Mutations in a minibinder against a Lactococcus DUF4406 protein

The surface this binder covers is mostly helical, with nonpolar and aromatic side chains lying among charged lysines and glutamates. It belongs to the target, a DUF4406 domain-containing protein from Lactococcus. The binder, 73 residues long, meets it with its second and third helices and the loop between them.

Target sequence: MIKKWYLSTPMNGKTEKEIQAALQRGIDWVNNRGEEYHNPYNPANAKFVKGKVIDPKPIKMLAEAIKPMDDCTGILIIGDRKSLDLSKGCFIEHEVALEYGKDRVFLE

Starting binder sequence: MSRKERLRRRIERMAAEARAEGVTESDIGYLIALLVLADEFPEDRGNYERIFQRLLRLVLRQARERQEAARRQ

This is the structural model for those sequences.
Amino acid sequence: MIKKWYLSTPMNGKTEKEIQAALQRGIDWVNNRGEEYHNPYNPANAKFVKGKVIDPKPIKMLAEAIKPMDDCTGILIIGDRKSLDLSKGCFIEHEVALEYGKDRVFLE
Amino acid sequence: MSRKERLRRRIERMAAEARAEGVTESDIGYLIALLVLADEFPEDRGNYERIFQRLLRLVLRQARERQEAARRQ
């Protein structure tokens, strides 16, 4: 079975550049392992104020963002434990992965 | 009473209680999303209900901590 990683990173209070840099670190990590990933980030769904995200995943889009995790073998959480505690979107994604027995890896 | 009406009433009660405890509107939105997911995907309801309870516990704790911090100011 080929490993496939759902990319999760805190977005609240971050710029588009910061979010893309974090996602790229995750993509590089996955590619260096010869594995697959799903990037659920859709900037059209994010709300920005002064170049920073204030509502990274609208409530109505949360279900659509999570559905592809069913096809993933794990979640890659890009950030530290404190970032997970501060991001409710990452919290939910992490908890879904936990409930469905997916692998969970933190990439700082 | 229909399934959708039961969901609506559950959301209303939960939101009112969470708001009274000082939970933010943003966090209430995430709680609502999990209740909607549990209703939309009944084969996965148990999982979304557990996640809902975990998030509810977290946001209630954070609301309490904000209230305690405000009283110390």

All structures and binding effects described here are computed predictions, and none should be taken as a laboratory result. Each mutant is made from, and compared with, the baseline, meaning the best design up to that point. Mutations are always in the binder.

Mutant 1. Problem: Could you say whether Phe41Tyr is favourable or unfavourable for binding? Solution: It is predicted to be favourable, and it joins the baseline. In the binder's loop, Phe41 rests against target Lys67, whereas tyrosine only grazes it. The added hydroxyl may suit the polar surroundings of a lysine, but the contacts in this mutant do not explain the gain.

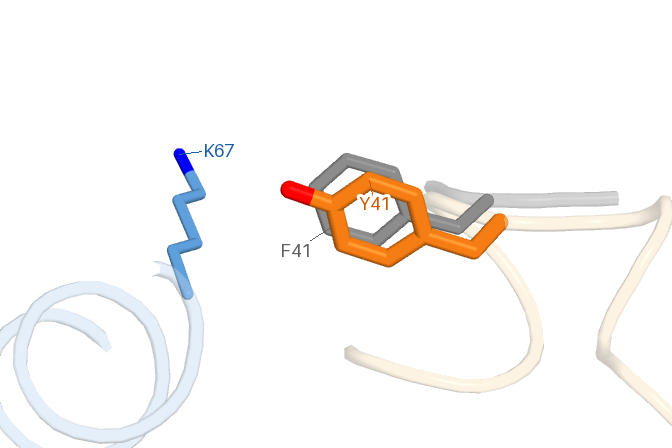
Phe41Tyr beside target Lys67, with the old side chain in gray, the new one in orange and the target in blue. Each close-up shows one of several predicted models, with close polar atoms joined by dashes; the text counts only contacts that most of the models share.

Mutant 2. Problem: How does Tyr30Phe rate as a modification? Solution: Harmful, according to the prediction, so the baseline stands. Tyr30, in the binder's second helix, lies against target Lys88, Gly89 and Ile92. Phenylalanine keeps these neighbours and adds target Lys57 and Leu62. The wider contact does not help, which suggests that the hydroxyl contributes something, although no hydrogen-bond partner is evident.

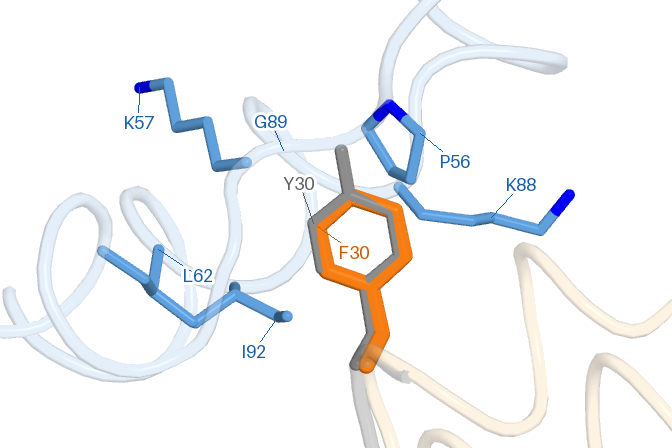
Tyr30Phe among target Pro56, Lys57, Leu62, Lys88, Gly89 and Ile92.

Mutant 3. Problem: Should Arg50Asn be carried forward? Solution: No; it is expected to undermine binding. From the binder's third helix, Arg50 lies along target Glu99 and forms a salt bridge with it. Asparagine is shorter and uncharged, and hardly reaches the glutamate. Losing both the charge pairing and the packing probably accounts for the decline.

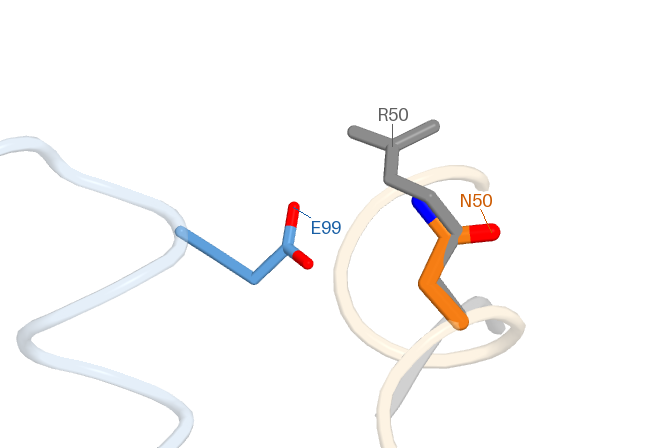
Arg50Asn next to target Glu99.

Mutant 4. Problem: Is Asp44Met good or bad news for binding? Solution: Bad news: predicted binding suffers badly, and aspartate stays. In the binder's loop, Asp44 touches target Tyr100 and hydrogen-bonds to it. The methionine mutant cannot be placed reliably on the target, so its contacts are unknown. A long nonpolar side chain is presumably a poor substitute for the carboxylate in that bond.

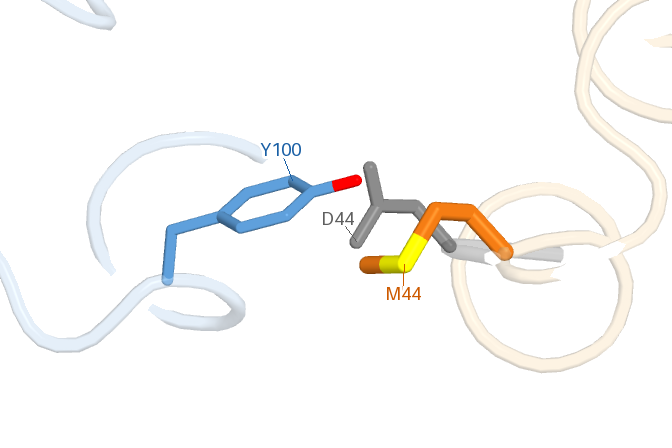
Asp44Met with target Tyr100.

Mutant 5. Problem: What is the binding outcome of Leu58Arg? Solution: Modelled binding is impaired, and the mutation is dropped. Leu58, in the binder's third helix, packs against target Lys88 and Phe91. Arginine keeps Phe91 and hydrogen-bonds to the backbone of target Asp85, but gives up Lys88. The new bond apparently fails to make up for leucine's nonpolar fit.

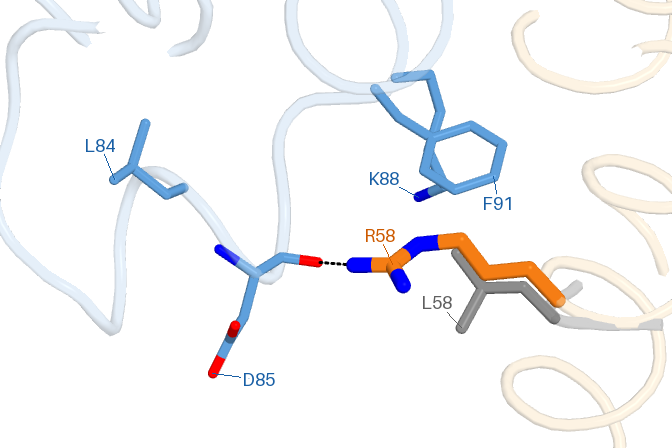
Leu58Arg with target Leu84, Asp85, Lys88 and Phe91.

Mutant 6. Problem: Could you say whether Leu55Met is favourable or unfavourable? Solution: It is predicted to be unfavourable, so leucine remains. Leu55, in the binder's third helix, sits against target Lys88, Phe91 and Ile92. Methionine loses Ile92, and farther away the hydrogen bond from binder Asn47 to target Tyr100 disappears. Both side chains are nonpolar, so shape is the likelier cause, perhaps through a small shift in how the helix sits.

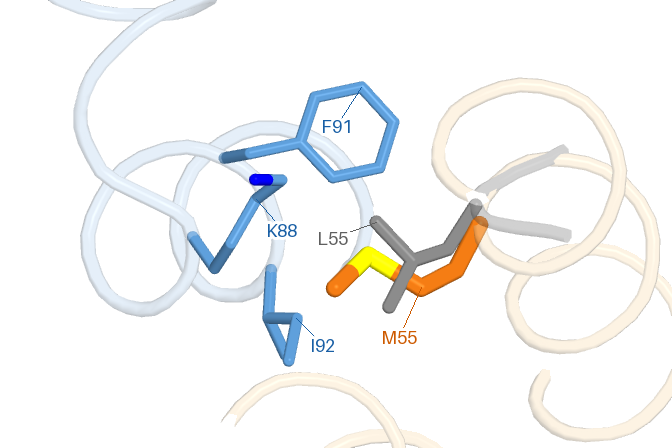
Leu55Met beside target Lys88, Phe91 and Ile92.

Mutant 7. Problem: How does Leu58Ser rate as a modification? Solution: Very harmful, by prediction, and it is set aside. Binder Leu58 covers target Lys88 and Phe91, while the serine mutant has no dependable bound arrangement. Serine is small, polar and less inclined to form a helix, so it probably leaves those side chains uncovered and may also loosen the third helix.

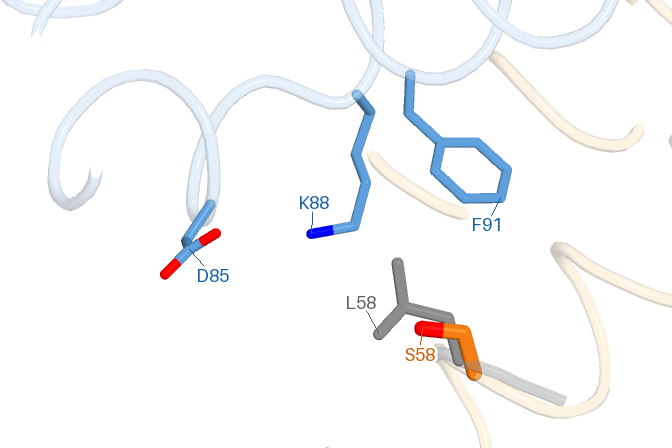
Leu58Ser with target Asp85, Lys88 and Phe91.

Mutant 8. Problem: Should Leu55Ile be carried forward? Solution: No; it is expected to undermine binding severely. Where binder Leu55 fits against target Lys88, Phe91 and Ile92, isoleucine leaves the whole binder's placement uncertain. The two residues are the same size, but isoleucine branches closer to the backbone. This site seems to depend on leucine's shape as well as its nonpolar character.

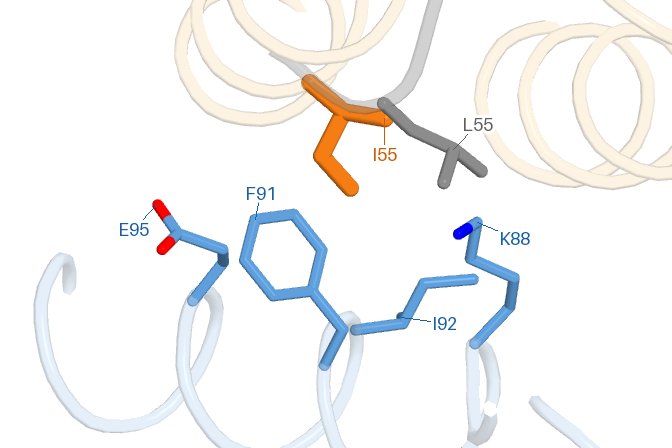
Leu55Ile among target Lys88, Phe91, Ile92 and Glu95.

Mutant 9. Problem: Is Ser26Thr good or bad news for binding? Solution: Bad news: computed binding suffers, and serine stays. Neither residue makes a lasting target contact from this position in the binder's second helix. However, binder Tyr30, one turn along, loses its contact with target Gly89. The extra methyl group may act indirectly, by nudging the helix or that ring.

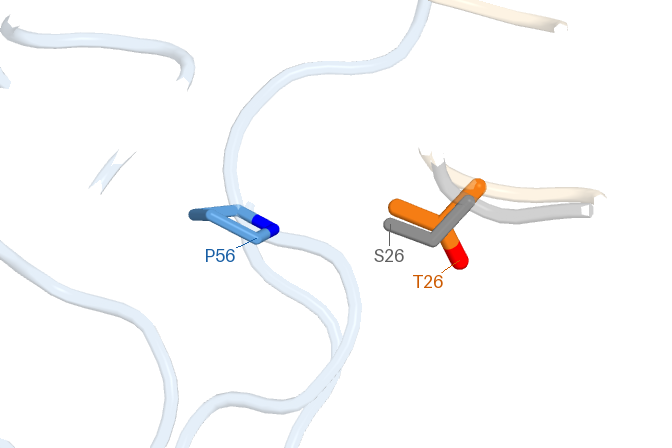
Ser26Thr shown with target Pro56.

Mutant 10. Problem: What is the binding outcome of Leu55Lys? Solution: Modelled binding is greatly impaired, and the baseline holds. No trustworthy complex emerges to compare with leucine's packing against target Lys88, Phe91 and Ile92. Lysine would bring a positive charge onto a largely nonpolar patch, beside the target's own lysine, and both features are likely to be costly.

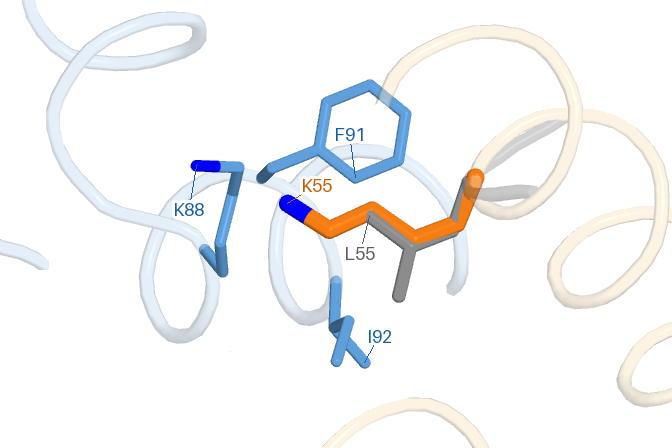
Leu55Lys laid onto the baseline's pose, with target Lys88, Phe91 and Ile92.

Mutant 11. Problem: Could you say whether Asp27Tyr is favourable or unfavourable? Solution: It is predicted to be strongly unfavourable and is not kept. Asp27, in the binder's second helix, lies against target Lys88 and forms a salt bridge with it. With tyrosine, the binder's position on the target is unresolved. Trading a compact negative group for a bulky neutral ring probably removes an important anchor.

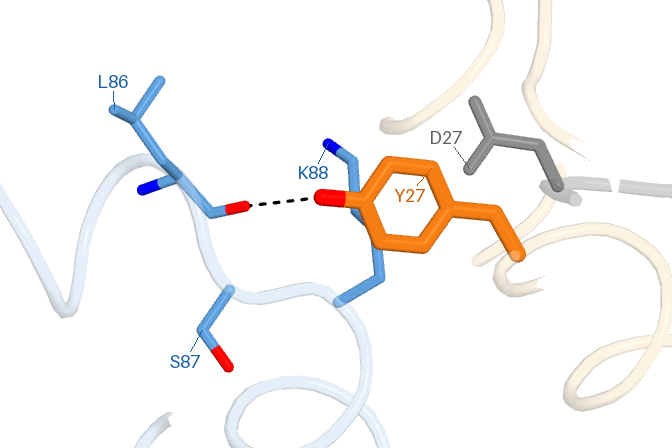
Asp27Tyr with target Leu86, Ser87 and Lys88.

Mutant 12. Problem: How does Tyr48Phe rate as a modification? Solution: Beneficial, according to the prediction, and it joins Phe41Tyr in the baseline. Tyr48, in the binder's third helix, only brushes target Ile66, Val96 and Tyr100, and phenylalanine brushes just the last two. Removing a hydroxyl may suit these mostly nonpolar surroundings, but such faint contacts do not settle the reason.

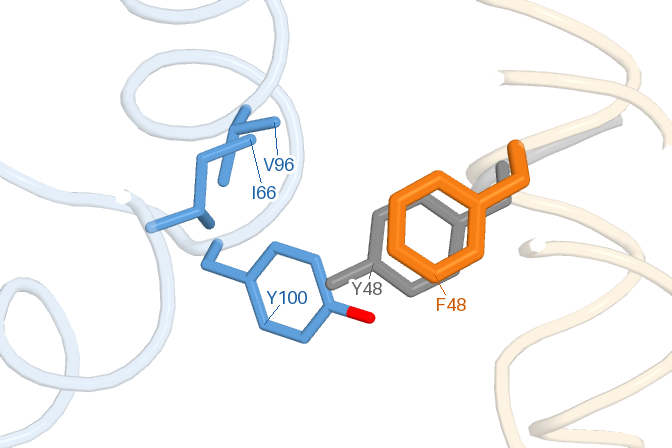
Tyr48Phe near target Ile66, Val96 and Tyr100.

Mutant 13. Problem: Should Leu34Met be carried forward? Solution: It is optional, since expected binding is about the same, and the baseline keeps leucine. Either side chain reaches from the binder's second helix to target Ile92. Unlike the same swap at binder position 55, this one preserves the contact, which may be why it is tolerated.

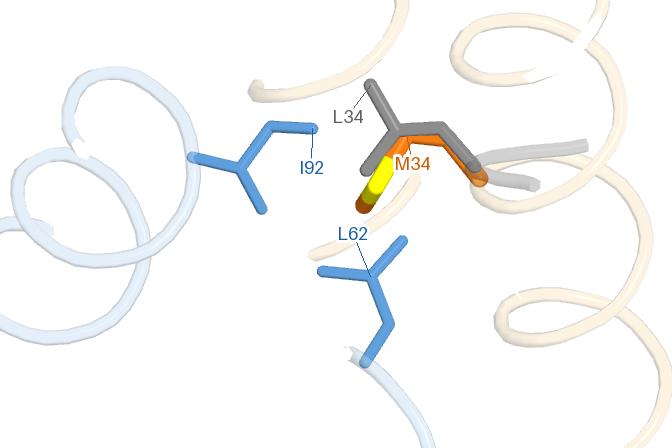
Leu34Met beside target Leu62 and Ile92.

Mutant 14. Problem: Is Leu58Ile good or bad news for binding? Solution: Bad news: predicted binding suffers, and leucine is retained. Binder Leu58 touches both Lys88 and Phe91 of the target, but isoleucine holds only Phe91. Arginine loses the same contact, supporting the inference that this position works best when it packs against both.

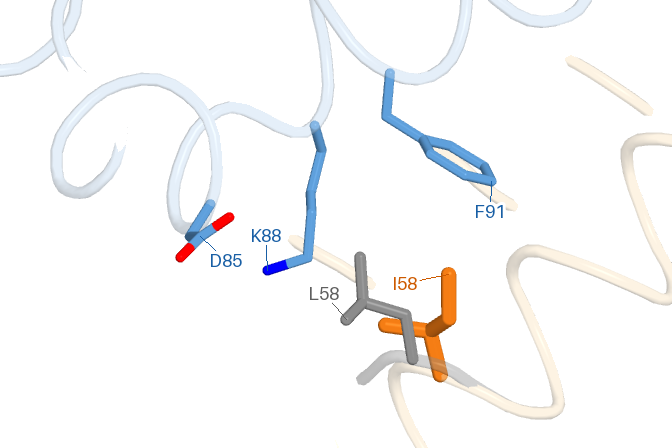
Leu58Ile with target Asp85, Lys88 and Phe91.

Mutant 15. Problem: What is the binding outcome of Leu58Arg now that the baseline includes Tyr48Phe? Solution: Modelled binding is again impaired, and the baseline stands. Arginine once more keeps target Phe91 and exchanges packing against target Lys88 for a hydrogen bond to the backbone of target Asp85. This time binder Leu55 also loses touch with Lys88, another hint that packing around this lysine matters.

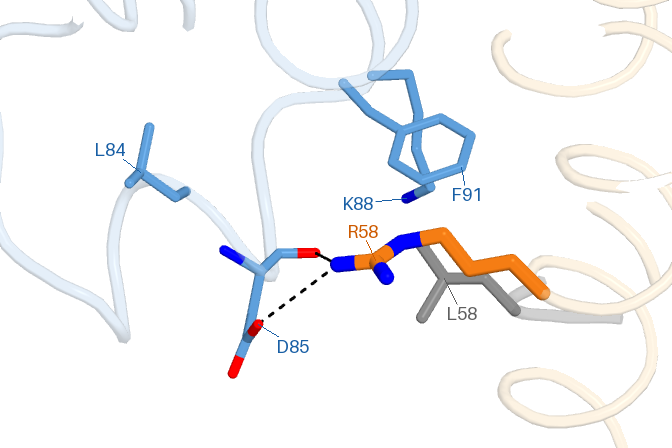
Leu58Arg among target Leu84, Asp85, Lys88 and Phe91.

Mutant 16. Problem: Could you say whether Leu55Arg is favourable or unfavourable? Solution: It is predicted to be highly unfavourable and is discarded. Leucine's fit against target Lys88, Phe91 and Ile92 gives way to a complex too uncertain to interpret. As with lysine, a long, positively charged side chain seems ill suited to a site that favours compact nonpolar packing.

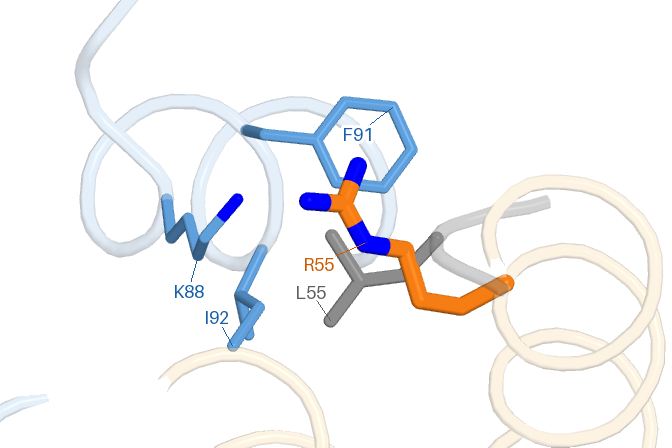
Leu55Arg with target Lys88, Phe91 and Ile92.

Mutant 17. Problem: How does Asn47Pro rate as a modification? Solution: Beneficial, by prediction, and it enters the baseline. Binder Asn47 rests against target Glu99 and Tyr100 and hydrogen-bonds to the latter. Proline keeps both packing contacts without the bond. The position is near the start of the third helix, where proline is often well tolerated, so a stiffer backbone may outweigh that loss.

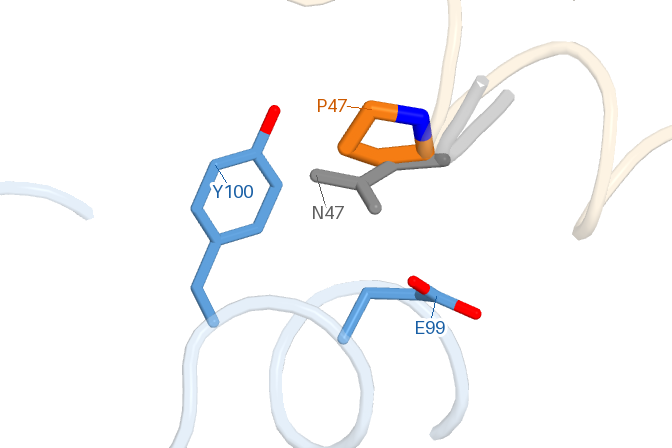
Asn47Pro beside target Glu99 and Tyr100.

Mutant 18. Problem: Should Ala33Phe be carried forward? Solution: It is optional; computed binding is essentially unaffected, and alanine stays. From the binder's second helix, Ala33 touches target Pro58 and Ile59. Phenylalanine keeps Ile59, loses Pro58 and reaches target Leu62, Ala63 and Ile92. There appears to be room for a ring, but no clear reward for filling it.

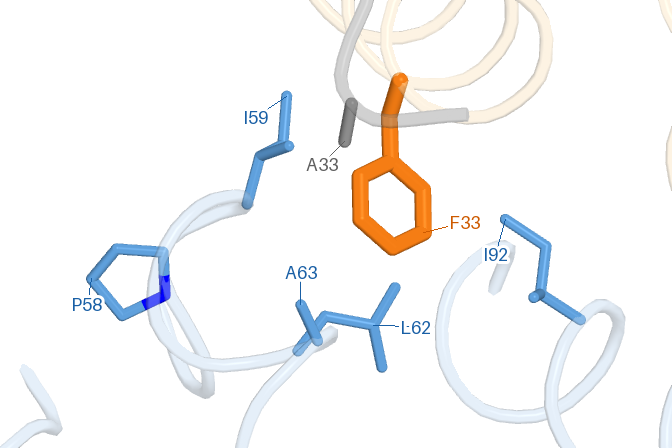
Ala33Phe among target Pro58, Ile59, Leu62, Ala63 and Ile92.

The best design in the series carries Phe41Tyr+Asn47Pro+Tyr48Phe and is predicted to bind far better than the starting binder. Its interface is modelled with confidence, and in it binder Tyr41 hydrogen-bonds to target Lys67.

Final binder sequence: MSRKERLRRRIERMAAEARAEGVTESDIGYLIALLVLADEYPEDRGPFERIFQRLLRLVLRQARERQEAARRQ

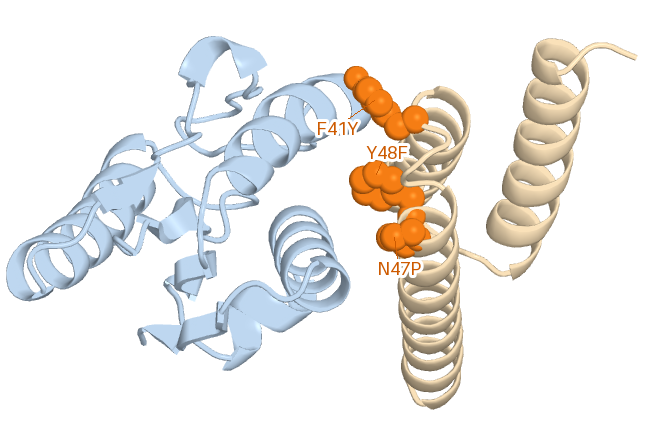
The whole final complex, with the target in pale blue, the binder in pale orange and the side chains of Phe41Tyr+Asn47Pro+Tyr48Phe as orange spheres.

What does this target want from a binder? The predictions favour closely fitted packing over target Lys88, Phe91 and Ile92, supplied by leucines at binder positions 55 and 58, tyrosine at 30, and leucine or methionine at 34. Around that patch they favour matched polar partners: binder Asp27 for target Lys88, binder Asp44 for target Tyr100, and binder Arg50 for target Glu99. Binder Ile51, Arg54 and Gln62 add packing, salt bridges and hydrogen bonds respectively, though no mutant tests them. In the binder's loop and early third helix, the preference is for tyrosine at 41, proline at 47 and phenylalanine at 48.

The predictions disfavour replacing the charged partners with neutral residues, putting a positive charge or a differently shaped nonpolar side chain at binder position 55 or 58, and shrinking 58 to serine. Even threonine at binder position 26, with no lasting target contact, carries a cost. Touching more of the target is not enough by itself, since phenylalanine does so at binder positions 30 and 33 without improving predicted binding.